# Substitutions in an antibody against a Streptomyces glyoxalase-family protein

The target is a Streptomyces protein of the glyoxalase/bleomycin resistance protein/dioxygenase superfamily. The binder, an antibody Fv, sits on a site made of strands and neighboring loops, where hydrophobic, polar and charged side chains mix.

Target sequence: MPGMLRIHGTRGRPGTPSRPAPPRPTPNGCGPIAAAGAPADDRFMISGAHVVLYTRDAEADRAFLKDVVGFEHVDAGGGWLIFKLPPAEIAVHPTTGEPQHEVYLMCDDLTHTLTTLEDRGAEISRAITDQGWGLLAAVRLPSGTELPLYEPRHPTAHGDSP

Starting antibody: VH: QVQLQQSGPRLVRPSQTLSLTCAISGDSISSESSYWSWIRQSPSRGLEWLGRTLYGFGWYNDYAVSVKSRITVNPDTSRNQFTLQLNSVTPEDTALYYCARQFSETLLTPNYFDYWGQGTLVTVSS VL: QSALTQPASVSGSPGQSITISCTGTSSDVGSSIYVSWYQQHPDKAPKVLLYENNKRPSGVSSRFSGSKSGNTASLTISGLQAEDQADYHCSSNSIRVPYVFGGGTKLTVL

Here is the predicted structure of the unmutated complex.
Amino acid sequence: MPGMLRIHGTRGRPGTPSRPAPPRPTPNGCGPIAAAGAPADDRFMISGAHVVLYTRDAEADRAFLKDVVGFEHVDAGGGWLIFKLPPAEIAVHPTTGEPQHEVYLMCDDLTHTLTTLEDRGAEISRAITDQGWGLLAAVRLPSGTELPLYEPRHPTAHGDSP
Amino acid sequence: QVQLQQSGPRLVRPSQTLSLTCAISGDSISSESSYWSWIRQSPSRGLEWLGRTLYGFGWYNDYAVSVKSRITVNPDTSRNQFTLQLNSVTPEDTALYYCARQFSETLLTPNYFDYWGQGTLVTVSS
Amino acid sequence: QSALTQPASVSGSPGQSITISCTGTSSDVGSSIYVSWYQQHPDKAPKVLLYENNKRPSGVSSRFSGSKSGNTASLTISGLQAEDQADYHCSSNSIRVPYVFGGGTKLTVL
């Protein structure tokens, strides 16, 4: 069964800038048009994502993310490491089973990434396959849970179209 | 309930194009959970995957090396169906042809063929 | 391309357990590769019995089980019944180009 993670709410710490509220523009002598320049989306309400992996061996999995994957981190206290992710995206996929959430790590070169992870001691749990939308594989976390990785062929929300 | 209904000629002459159609009900050909394949079966070769079409941020096709130069699999979203075209057929292309859905419950789960058409025995002879 | 090797035939009596093997290279059946199994009765389309080596779709009897060790996958049918008489095919169930199927095994129930 793929590892499924629930997204806990956003913790806007640390360094969330407190931006000064700009004066609202007043077009052509009328009073301010409230929210005319306000975002058309919910940008101010959501400033990031905090992904939680629930695991039966958190220390081992944290060490894997720290030493094998090599994510930068901060310690939120008492060894609760919070890892810095590269830019992320959310996609919605239909299912006929129980609704669930998953985390897939993206990379630019899956073959190279897997070779590097394997040299650092990772177990490959799923060999590379071509899914059309990307090359897909998985490594096994020390806790036994799978961590999928893929090299996208689709346009990404933060990048250029392929 | 997903159903795959096949249609097309059962007799094709050598050097002509074999064309088959697979109509889908109970699912969409544009489903991101599903891949749409053609598979054939003969006594000498057993089951042989020929190719597929899939939708994932655009249409993709994959074809078996053995037929790659002669095969086309085309989706038709307006009719919710997909077709097989196999060019320049010979008697060795005589087989029972199936369309099949490859389904994956999640993107990571390996696919399997969960629904199959009824099969169309195509004979290639002069 | 690599073929998956299955015995051409197996037989068993009602109530027995039988095992059908499917052997290939590490790239076709190895530890990171997933195998599926299909049952095919005469004049019928194949029907999936197992995927991901040992998982059963809804509606498949628990008498069908699967395992994999090294480069060999196995389908075991326990409590053999007359209706189990059919052809059985393995395949590598990873999405690879090309897909491979085994040559098939004819099971005869004596």
């Amino acid at each position: 069964m793929p590892g499924m993670l629930r997204i806990h709410g956003t913790r806007g710490r640390p360094g969330t800038p407190s931006r000064p509220a700009p004066p609202r523009p007043t077009p052509n002598g009328c009073g301010p048009i409230a929210a005319a320049g306000a975002p058309a989306d919910d940008r101010f309400m959501i400033s990031g994502a905090h992904v939680v992996l629930y695991t039966r061996d958190a220390e081992a999995d944290r060490a894997f993310l720290k030493d094998v994957v090599g994510f930068e981190h901060v310690d939120a206290g008492g060894g609760w490491l919070i890892f810095k992710l590269p830019p992320a995206e959310i996609a919605v996929h239909p299912t006929t089973g129980e609704p669930q959430h998953e985390v897939y790590l993206m990379c630019d070169d899956l073959t190279h990434t897997l070779t590097t992870l394997e040299d650092r001691g990772a177990e490959i749990s799923r060999a590379i396959t071509d899914q059309g939308w990307g090359l897909l594989a998985a490594v096994r976390l020390p806790s036994g849970t799978e961590l999928p990785l893929y090299e996208p062929r689709h346009p990404t929300a933060h990048g250029d179209s392929p | 309930q997903v159903q795959l209904q096949q249609s097309g000629p059962r007799l094709v002459r050598p050097s002509q194009t074999l064309s088959l159609t697979c109509a889908i009900s109970g699912d969409s050909i544009s489903s991101e959970s599903s891949y749409w394949s053609w598979i054939r079966q003969s006594p000498s070769r057993g089951l042989e995957w020929l190719g597929r079409t899939l939708y994932g941020f655009g249409w993709y096709n994959d074809y078996a090396v053995s037929v790659k130069s002669r095969i086309t699999v085309n989706p038709d979203t307006s009719r919710n169906q997909f077709t097989l075209q196999l060019n320049s057929v010979t008697p060795e292309d005589t087989a029972l042809y199936y369309c099949a859905r490859q389904f994956s419950e999640t993107l990571l789960t390996p696919n399997y063929f969960d629904y199959w058409g009824q099969g169309t025995l195509v004979t290639v002879s002069s | 391309q690599s073929a998956l090797t299955q015995p051409a035939s197996v037989s068993g009596s009602p109530g027995q357990s039988i095992t059908i093997s499917c052997t290939g290279t590490s790239s076709d059946v190895g530890s990171s590769i997933y195998v599926s199994w299909y049952q095919q009765h005469p004049d019928k389309a194949p029907k999936v019995l197992l995927y991901e080596n040992n998982k059963r779709p809804s509606g498949v009897s628990s008498r069908f089980s699967g395992s994999k060790s090294g480069n060999t996958a196995s389908l075991t049918i326990s409590g053999l019944q007359a209706e189990d008489q059919a052809d059985y095919h393995c395949s590598s169930n990873s999405i690879r180009v090309p897909y491979v199927f085994g040559g098939g095994t004819k099971l005869t129930v004596l």

Numbering runs sequentially along each chain and follows no antibody scheme. The site takes in target residues from A91 to Y104 and from I124 to R140, along with E146, P148, R153 and H154. All structures and binding outcomes here are computed predictions, not measurements.

Each variant is made from, and compared with, the current lead, meaning the best design so far.

## Heavy-chain T106K

Heavy-chain T106, in CDR-H3, rests against target E102. Replacing it with lysine is predicted to be harmless but brings no gain, so the starting antibody remains the current lead.

The lysine lies against target Q100 and hydrogen bonds to it, without forming a salt bridge to E102. Elsewhere, heavy-chain E32 loses its backbone hydrogen bond to target H93. The gain and loss may cancel.

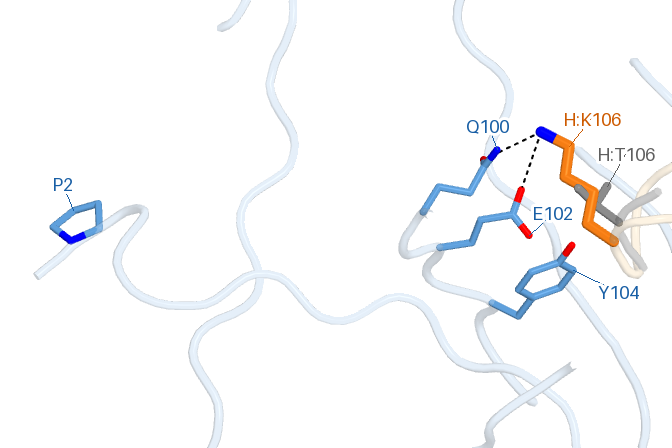
Heavy-chain T106K, with the old side chain in gray, the new one in orange, and target residues including Q100, E102 and Y104 in blue. The close-ups each come from a single predicted structure, whose polar contacts are dashed; the discussion ignores those that don't recur across predictions.

## Light-chain S32V

In CDR-L1, light-chain S32 lies against target R126 and A127. It hydrogen bonds to the backbone of target I124, and its own backbone pairs with that of A127. Valine here is predicted to be very harmful and is dropped.

The variant cannot be placed reliably on the target, so its contacts are unknown. Valine has no hydroxyl, and its branched side chain may keep the two backbones from approaching closely.

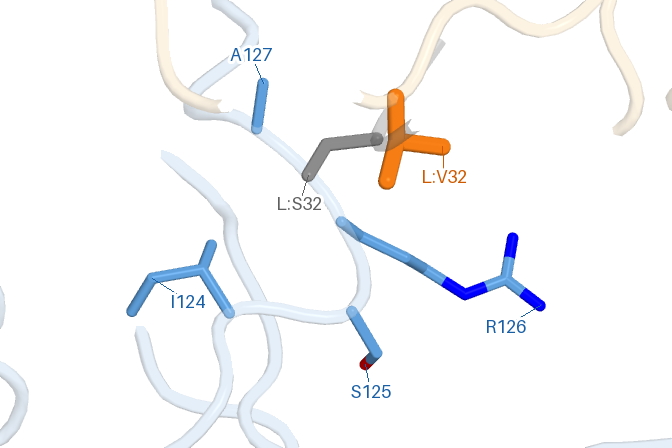
Light-chain S32V, laid onto the earlier design's pose beside target I124, S125, R126 and A127.

## Light-chain S32F

Phenylalanine now replaces the same serine, which sits along the target loop from I124 to A127. The prediction is strongly harmful, and serine stays.

Again no trustworthy pose emerges. The two substitutions together suggest that this position needs a small or polar residue, though they cannot separate added bulk from loss of the hydroxyl.

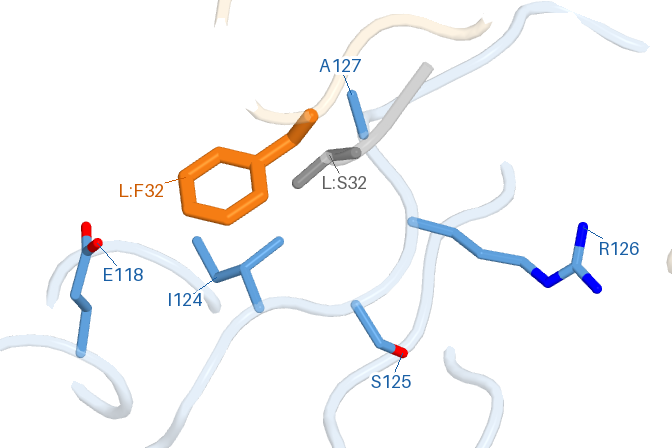
Light-chain S32F, shown with target E118 and I124 through A127.

## Heavy-chain T106R

Heavy-chain T106, the threonine touching target E102, becomes arginine. This substitution is predicted to be helpful, and the variant becomes the current lead.

The arginine forms a salt bridge with E102. In addition, heavy-chain L108 gains contact with target A138, and light-chain Y34 hydrogen bonds to the backbone of target S125. Since lysine gives no benefit, positive charge alone seems insufficient. Arginine's longer reach and flat guanidinium group probably fit the carboxylate better.

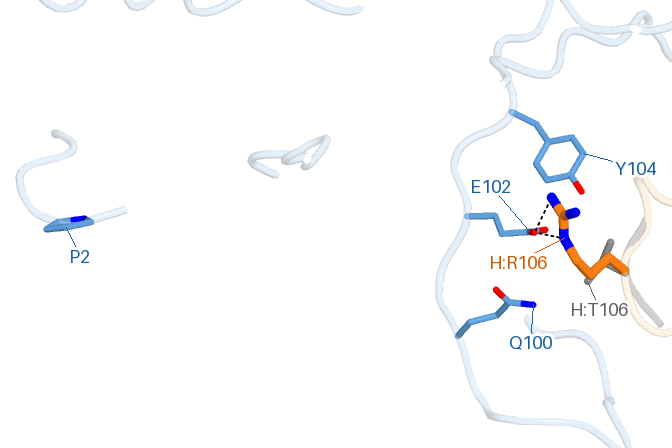
Heavy-chain T106R, with target Q100, E102 and Y104.

## Heavy-chain P110V

Further along CDR-H3, heavy-chain P110 only grazes target R126. A valine in its place is predicted to be helpful and joins T106R in the current lead.

Valine makes equally little contact with R126, so the contacts do not explain the gain. Proline restricts backbone geometry, and removing it may let the loop settle more favorably.

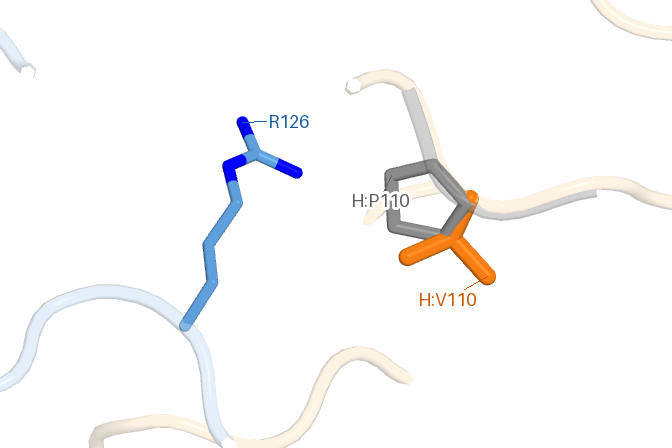
Heavy-chain P110V, with target R126.

## Light-chain I95E

Light-chain I95, in CDR-L3, leans on target I128 and L135 and shares a backbone hydrogen bond with I128. Changing it to glutamate is predicted to be harmless, with no advantage, and the current lead keeps isoleucine.

The glutamate retains only a faint contact with I128. Because the hydrophobic contact and hydrogen bond can go at no evident cost, they probably contribute little.

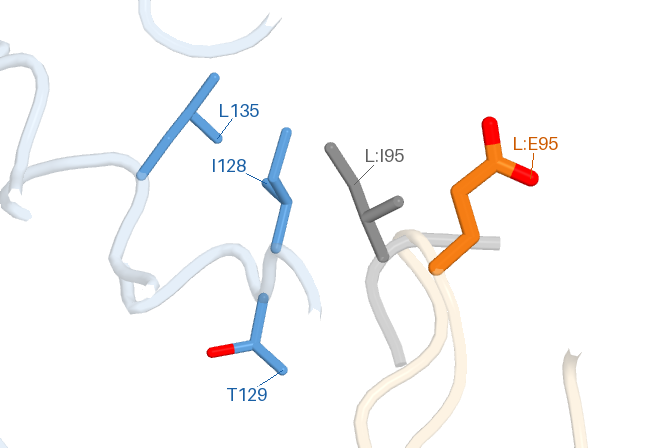
Light-chain I95E, with target I128, T129 and L135.

## Heavy-chain V110D

Aspartate replaces heavy-chain V110, which lies just within reach of target R126. The change is predicted to be harmful, so valine is retained.

Despite its opposite charge, aspartate merely brushes R126 and forms no salt bridge. Heavy-chain L108 loses contact with target A138, and light-chain Y34 loses its hydrogen bond to target S125. Proline, valine and aspartate all make minimal contact here, which suggests that the position acts indirectly, through the shape of CDR-H3 and the fit of its neighbors.

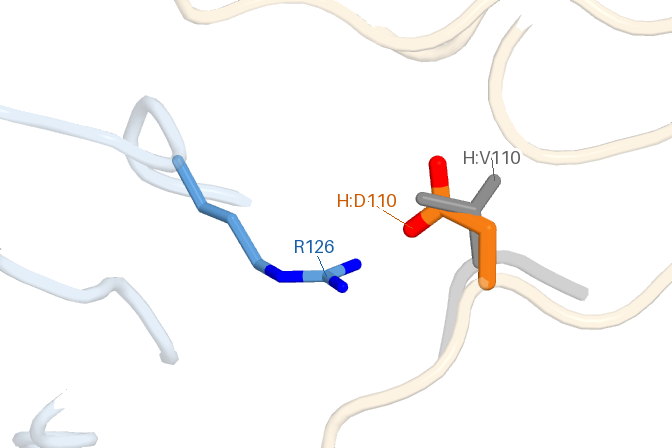
Heavy-chain V110D, with target R126.

## Heavy-chain L108E

Heavy-chain L108, in CDR-H3, nestles among target R126, L136, A138, E146 and P148, while its backbone hydrogen bonds to target Y104 and R126. Glutamate at this position is predicted to be severely harmful and is not kept.

No dependable pose is available to inspect. The likely problem is that a carboxylate must shed water to enter a largely hydrophobic pocket, where it would also meet the negative charge of E146.

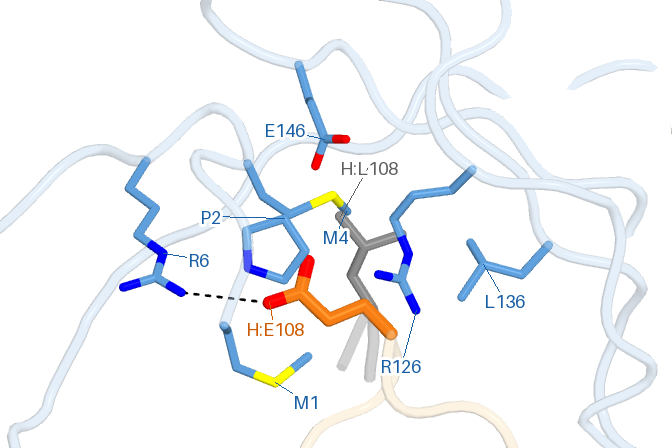
Heavy-chain L108E, with target residues including R126, L136 and E146.

## Heavy-chain R106I

In the current lead, heavy-chain R106 forms its salt bridge with target E102 and also touches and hydrogen bonds to target Q100. Swapping it for isoleucine is predicted to be very harmful. Arginine stays.

Isoleucine still touches E102, but its side chain can make neither polar interaction. Contacts also disappear between heavy-chain Y60 and target W133, and between heavy-chain L108 and target A138. Of the residues tried here, only arginine forms the salt bridge, which plausibly accounts for its advantage.

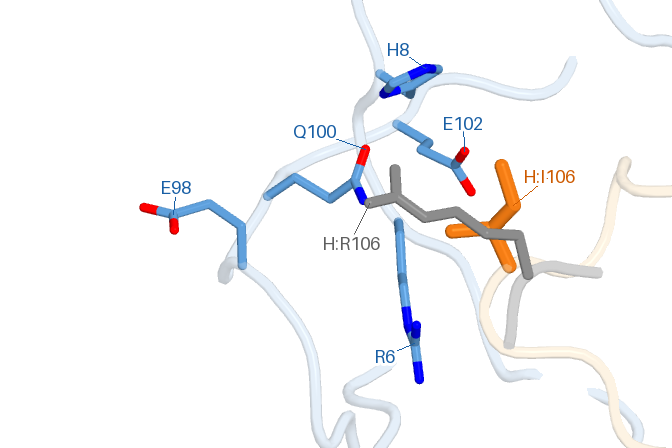
Heavy-chain R106I, with target residues including E98, Q100 and E102.

## Heavy-chain L54T

Heavy-chain L54, in CDR-H2, skims target Q131, G132 and W133. Threonine is predicted to be harmless here, though no better, leaving the current lead unchanged.

The threonine makes only a glancing contact with Q131. Elsewhere, heavy-chain E32 and L107 pick up contacts with target P2 and M1, respectively, without apparent benefit. A side chain so loosely engaged probably has little to lose from this change.

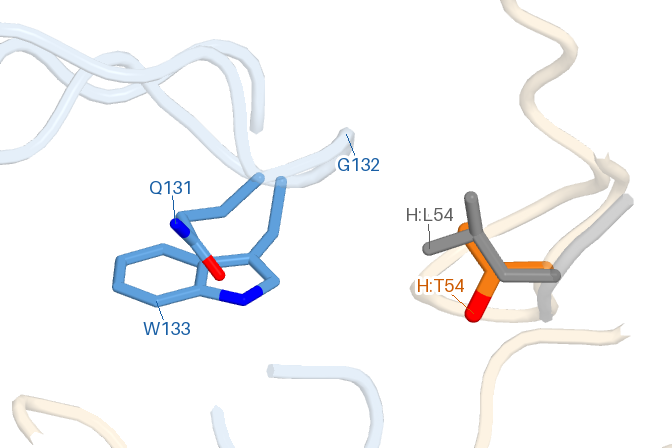
Heavy-chain L54T, with target Q131, G132 and W133.

## Light-chain I95F

Light-chain I95, which contacts target I128 and L135, now becomes phenylalanine. The predicted effect is neutral, and the substitution is not carried forward.

The ring touches both residues and extends to target D130, but the backbone hydrogen bond to I128 is absent. With isoleucine, glutamate and phenylalanine faring alike, the position appears tolerant of very different chemistry.

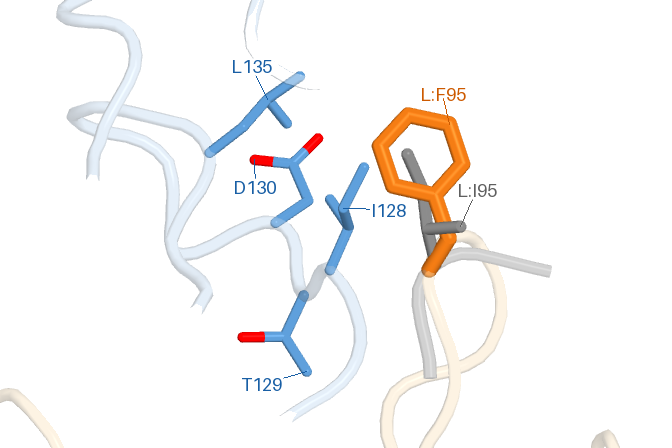
Light-chain I95F, with target I128, T129, D130 and L135.

## Heavy-chain Y35H

In CDR-H1, heavy-chain Y35 lies against target Q131 and hydrogen bonds to both its side chain and its backbone. Histidine is predicted to be harmless without being helpful, so tyrosine remains.

The shorter ring hardly reaches Q131, and light-chain K55 now sits near target R126, a like charge. Both changes look unfavorable, so the contacts do not explain the even result. Water may replace the lost hydrogen bonds at little cost.

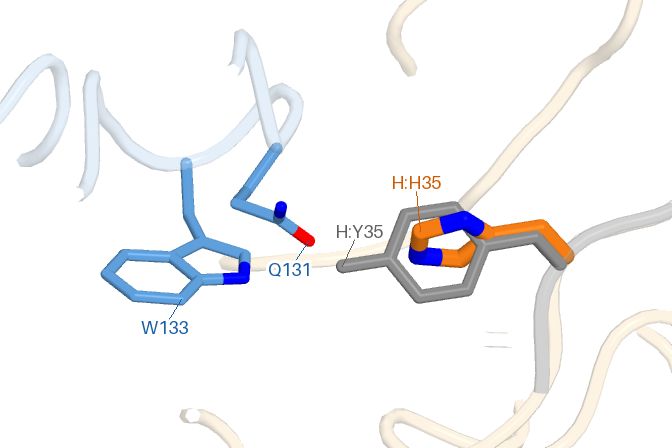
Heavy-chain Y35H, with target Q131 and W133.

## Heavy-chain E105M

Heavy-chain E105, in CDR-H3, rests on target T96 and hydrogen bonds to the side chains of target T95 and T96 and the backbone of T96 and G97. Putting methionine here is predicted to be highly harmful, and the current lead stands.

Methionine scarcely meets those residues, and the antibody shifts on the target. Although similar in length, it lacks the carboxylate that accepts hydrogen bonds from hydroxyls and backbone amides. That network probably helps hold the pose.

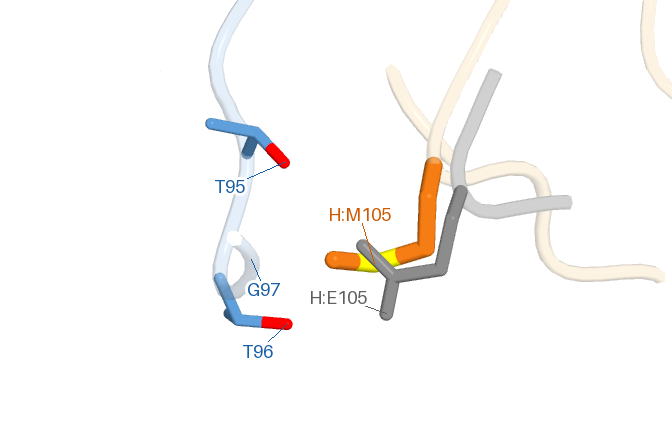
Heavy-chain E105M beside target T95, T96 and G97, with the old binder laid onto the new pose.

## Heavy-chain G56I

Heavy-chain G56, in CDR-H2, has only marginal contact with target W133. Isoleucine is predicted to be helpful and enters the current lead alongside T106R and P110V.

The new side chain presses against W133, likely covering a hydrophobic surface that glycine leaves open. Other heavy-chain residues gain too: E32 touches target P94, R52 touches target Q131, and Y60 hydrogen bonds to the backbone of target H154. These adjustments may supply part of the benefit.

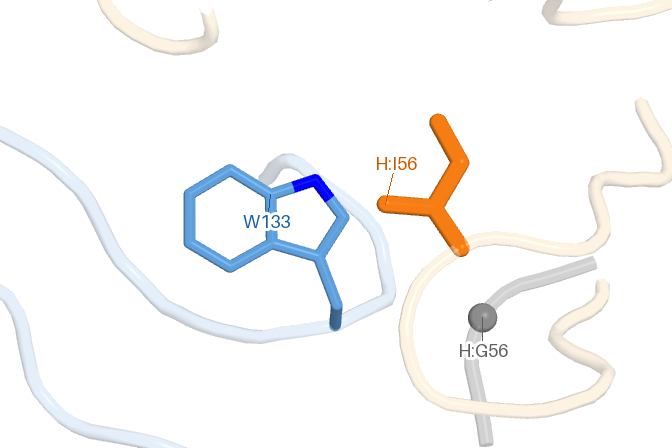
Heavy-chain G56I, with target W133.

## Heavy-chain E105T

Threonine takes the place of heavy-chain E105, the hydrogen-bonding partner of target T95, T96 and G97. This variant is predicted to be harmful, so glutamate is kept.

Threonine only brushes the loop, and a new contact between heavy-chain F57 and target A91 does not make up the loss. Methionine offers length and threonine offers polarity, but the loop seems to need glutamate's combination of reach and a carboxylate.

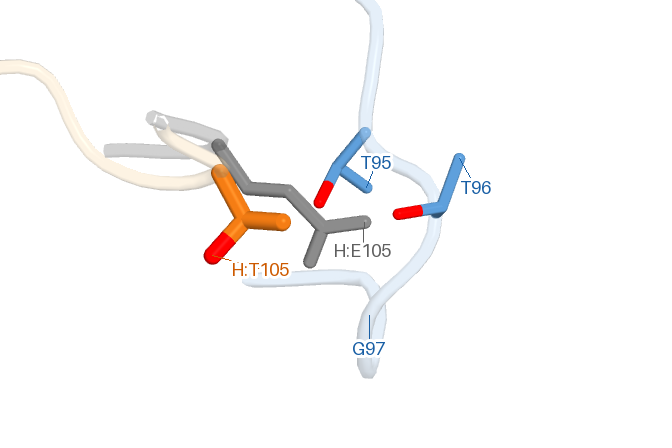
Heavy-chain E105T, with target T95, T96 and G97.

## Heavy-chain T106R+P110V+G56I

The best design overall carries heavy-chain T106R+P110V+G56I. Together, these substitutions are predicted to be very helpful relative to the starting antibody, although confidence in the modelled interface is only moderate.

Final antibody: VH: QVQLQQSGPRLVRPSQTLSLTCAISGDSISSESSYWSWIRQSPSRGLEWLGRTLYIFGWYNDYAVSVKSRITVNPDTSRNQFTLQLNSVTPEDTALYYCARQFSERLLTVNYFDYWGQGTLVTVSS VL: QSALTQPASVSGSPGQSITISCTGTSSDVGSSIYVSWYQQHPDKAPKVLLYENNKRPSGVSSRFSGSKSGNTASLTISGLQAEDQADYHCSSNSIRVPYVFGGGTKLTVL

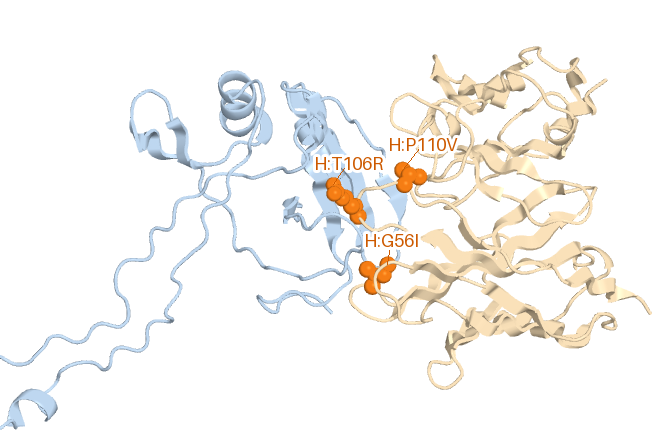
The whole final complex, with the target in pale blue, the antibody in pale orange, and side chains that differ from the start as orange spheres.

## What this target wants from a binder

The predictions favor an interface built around heavy-chain CDR-H3, with glutamate at 105 to hydrogen bond to target T95 through G97, arginine at 106 to pair with target E102, and leucine at 108 to fill the pocket around target L136, A138 and P148. They also favor valine at heavy-chain 110, probably for an indirect reason, and a hydrophobic isoleucine at heavy-chain 56 against target W133. At light-chain 32, the preference is for a small, polar serine beside target I124 through A127.

In the modelled complex, heavy-chain L107 also contacts target H93, Y104 and W133, and light-chain E52 forms a salt bridge with target R126, but no variant tests either. Heavy-chain 35 and 54 and light-chain 95 tolerate the substitutions tried without gaining from them.

The predictions argue against larger hydrophobic residues at light-chain 32, acidic residues at heavy-chain 108 or 110, and giving up the polar interactions of heavy-chain E105 or R106.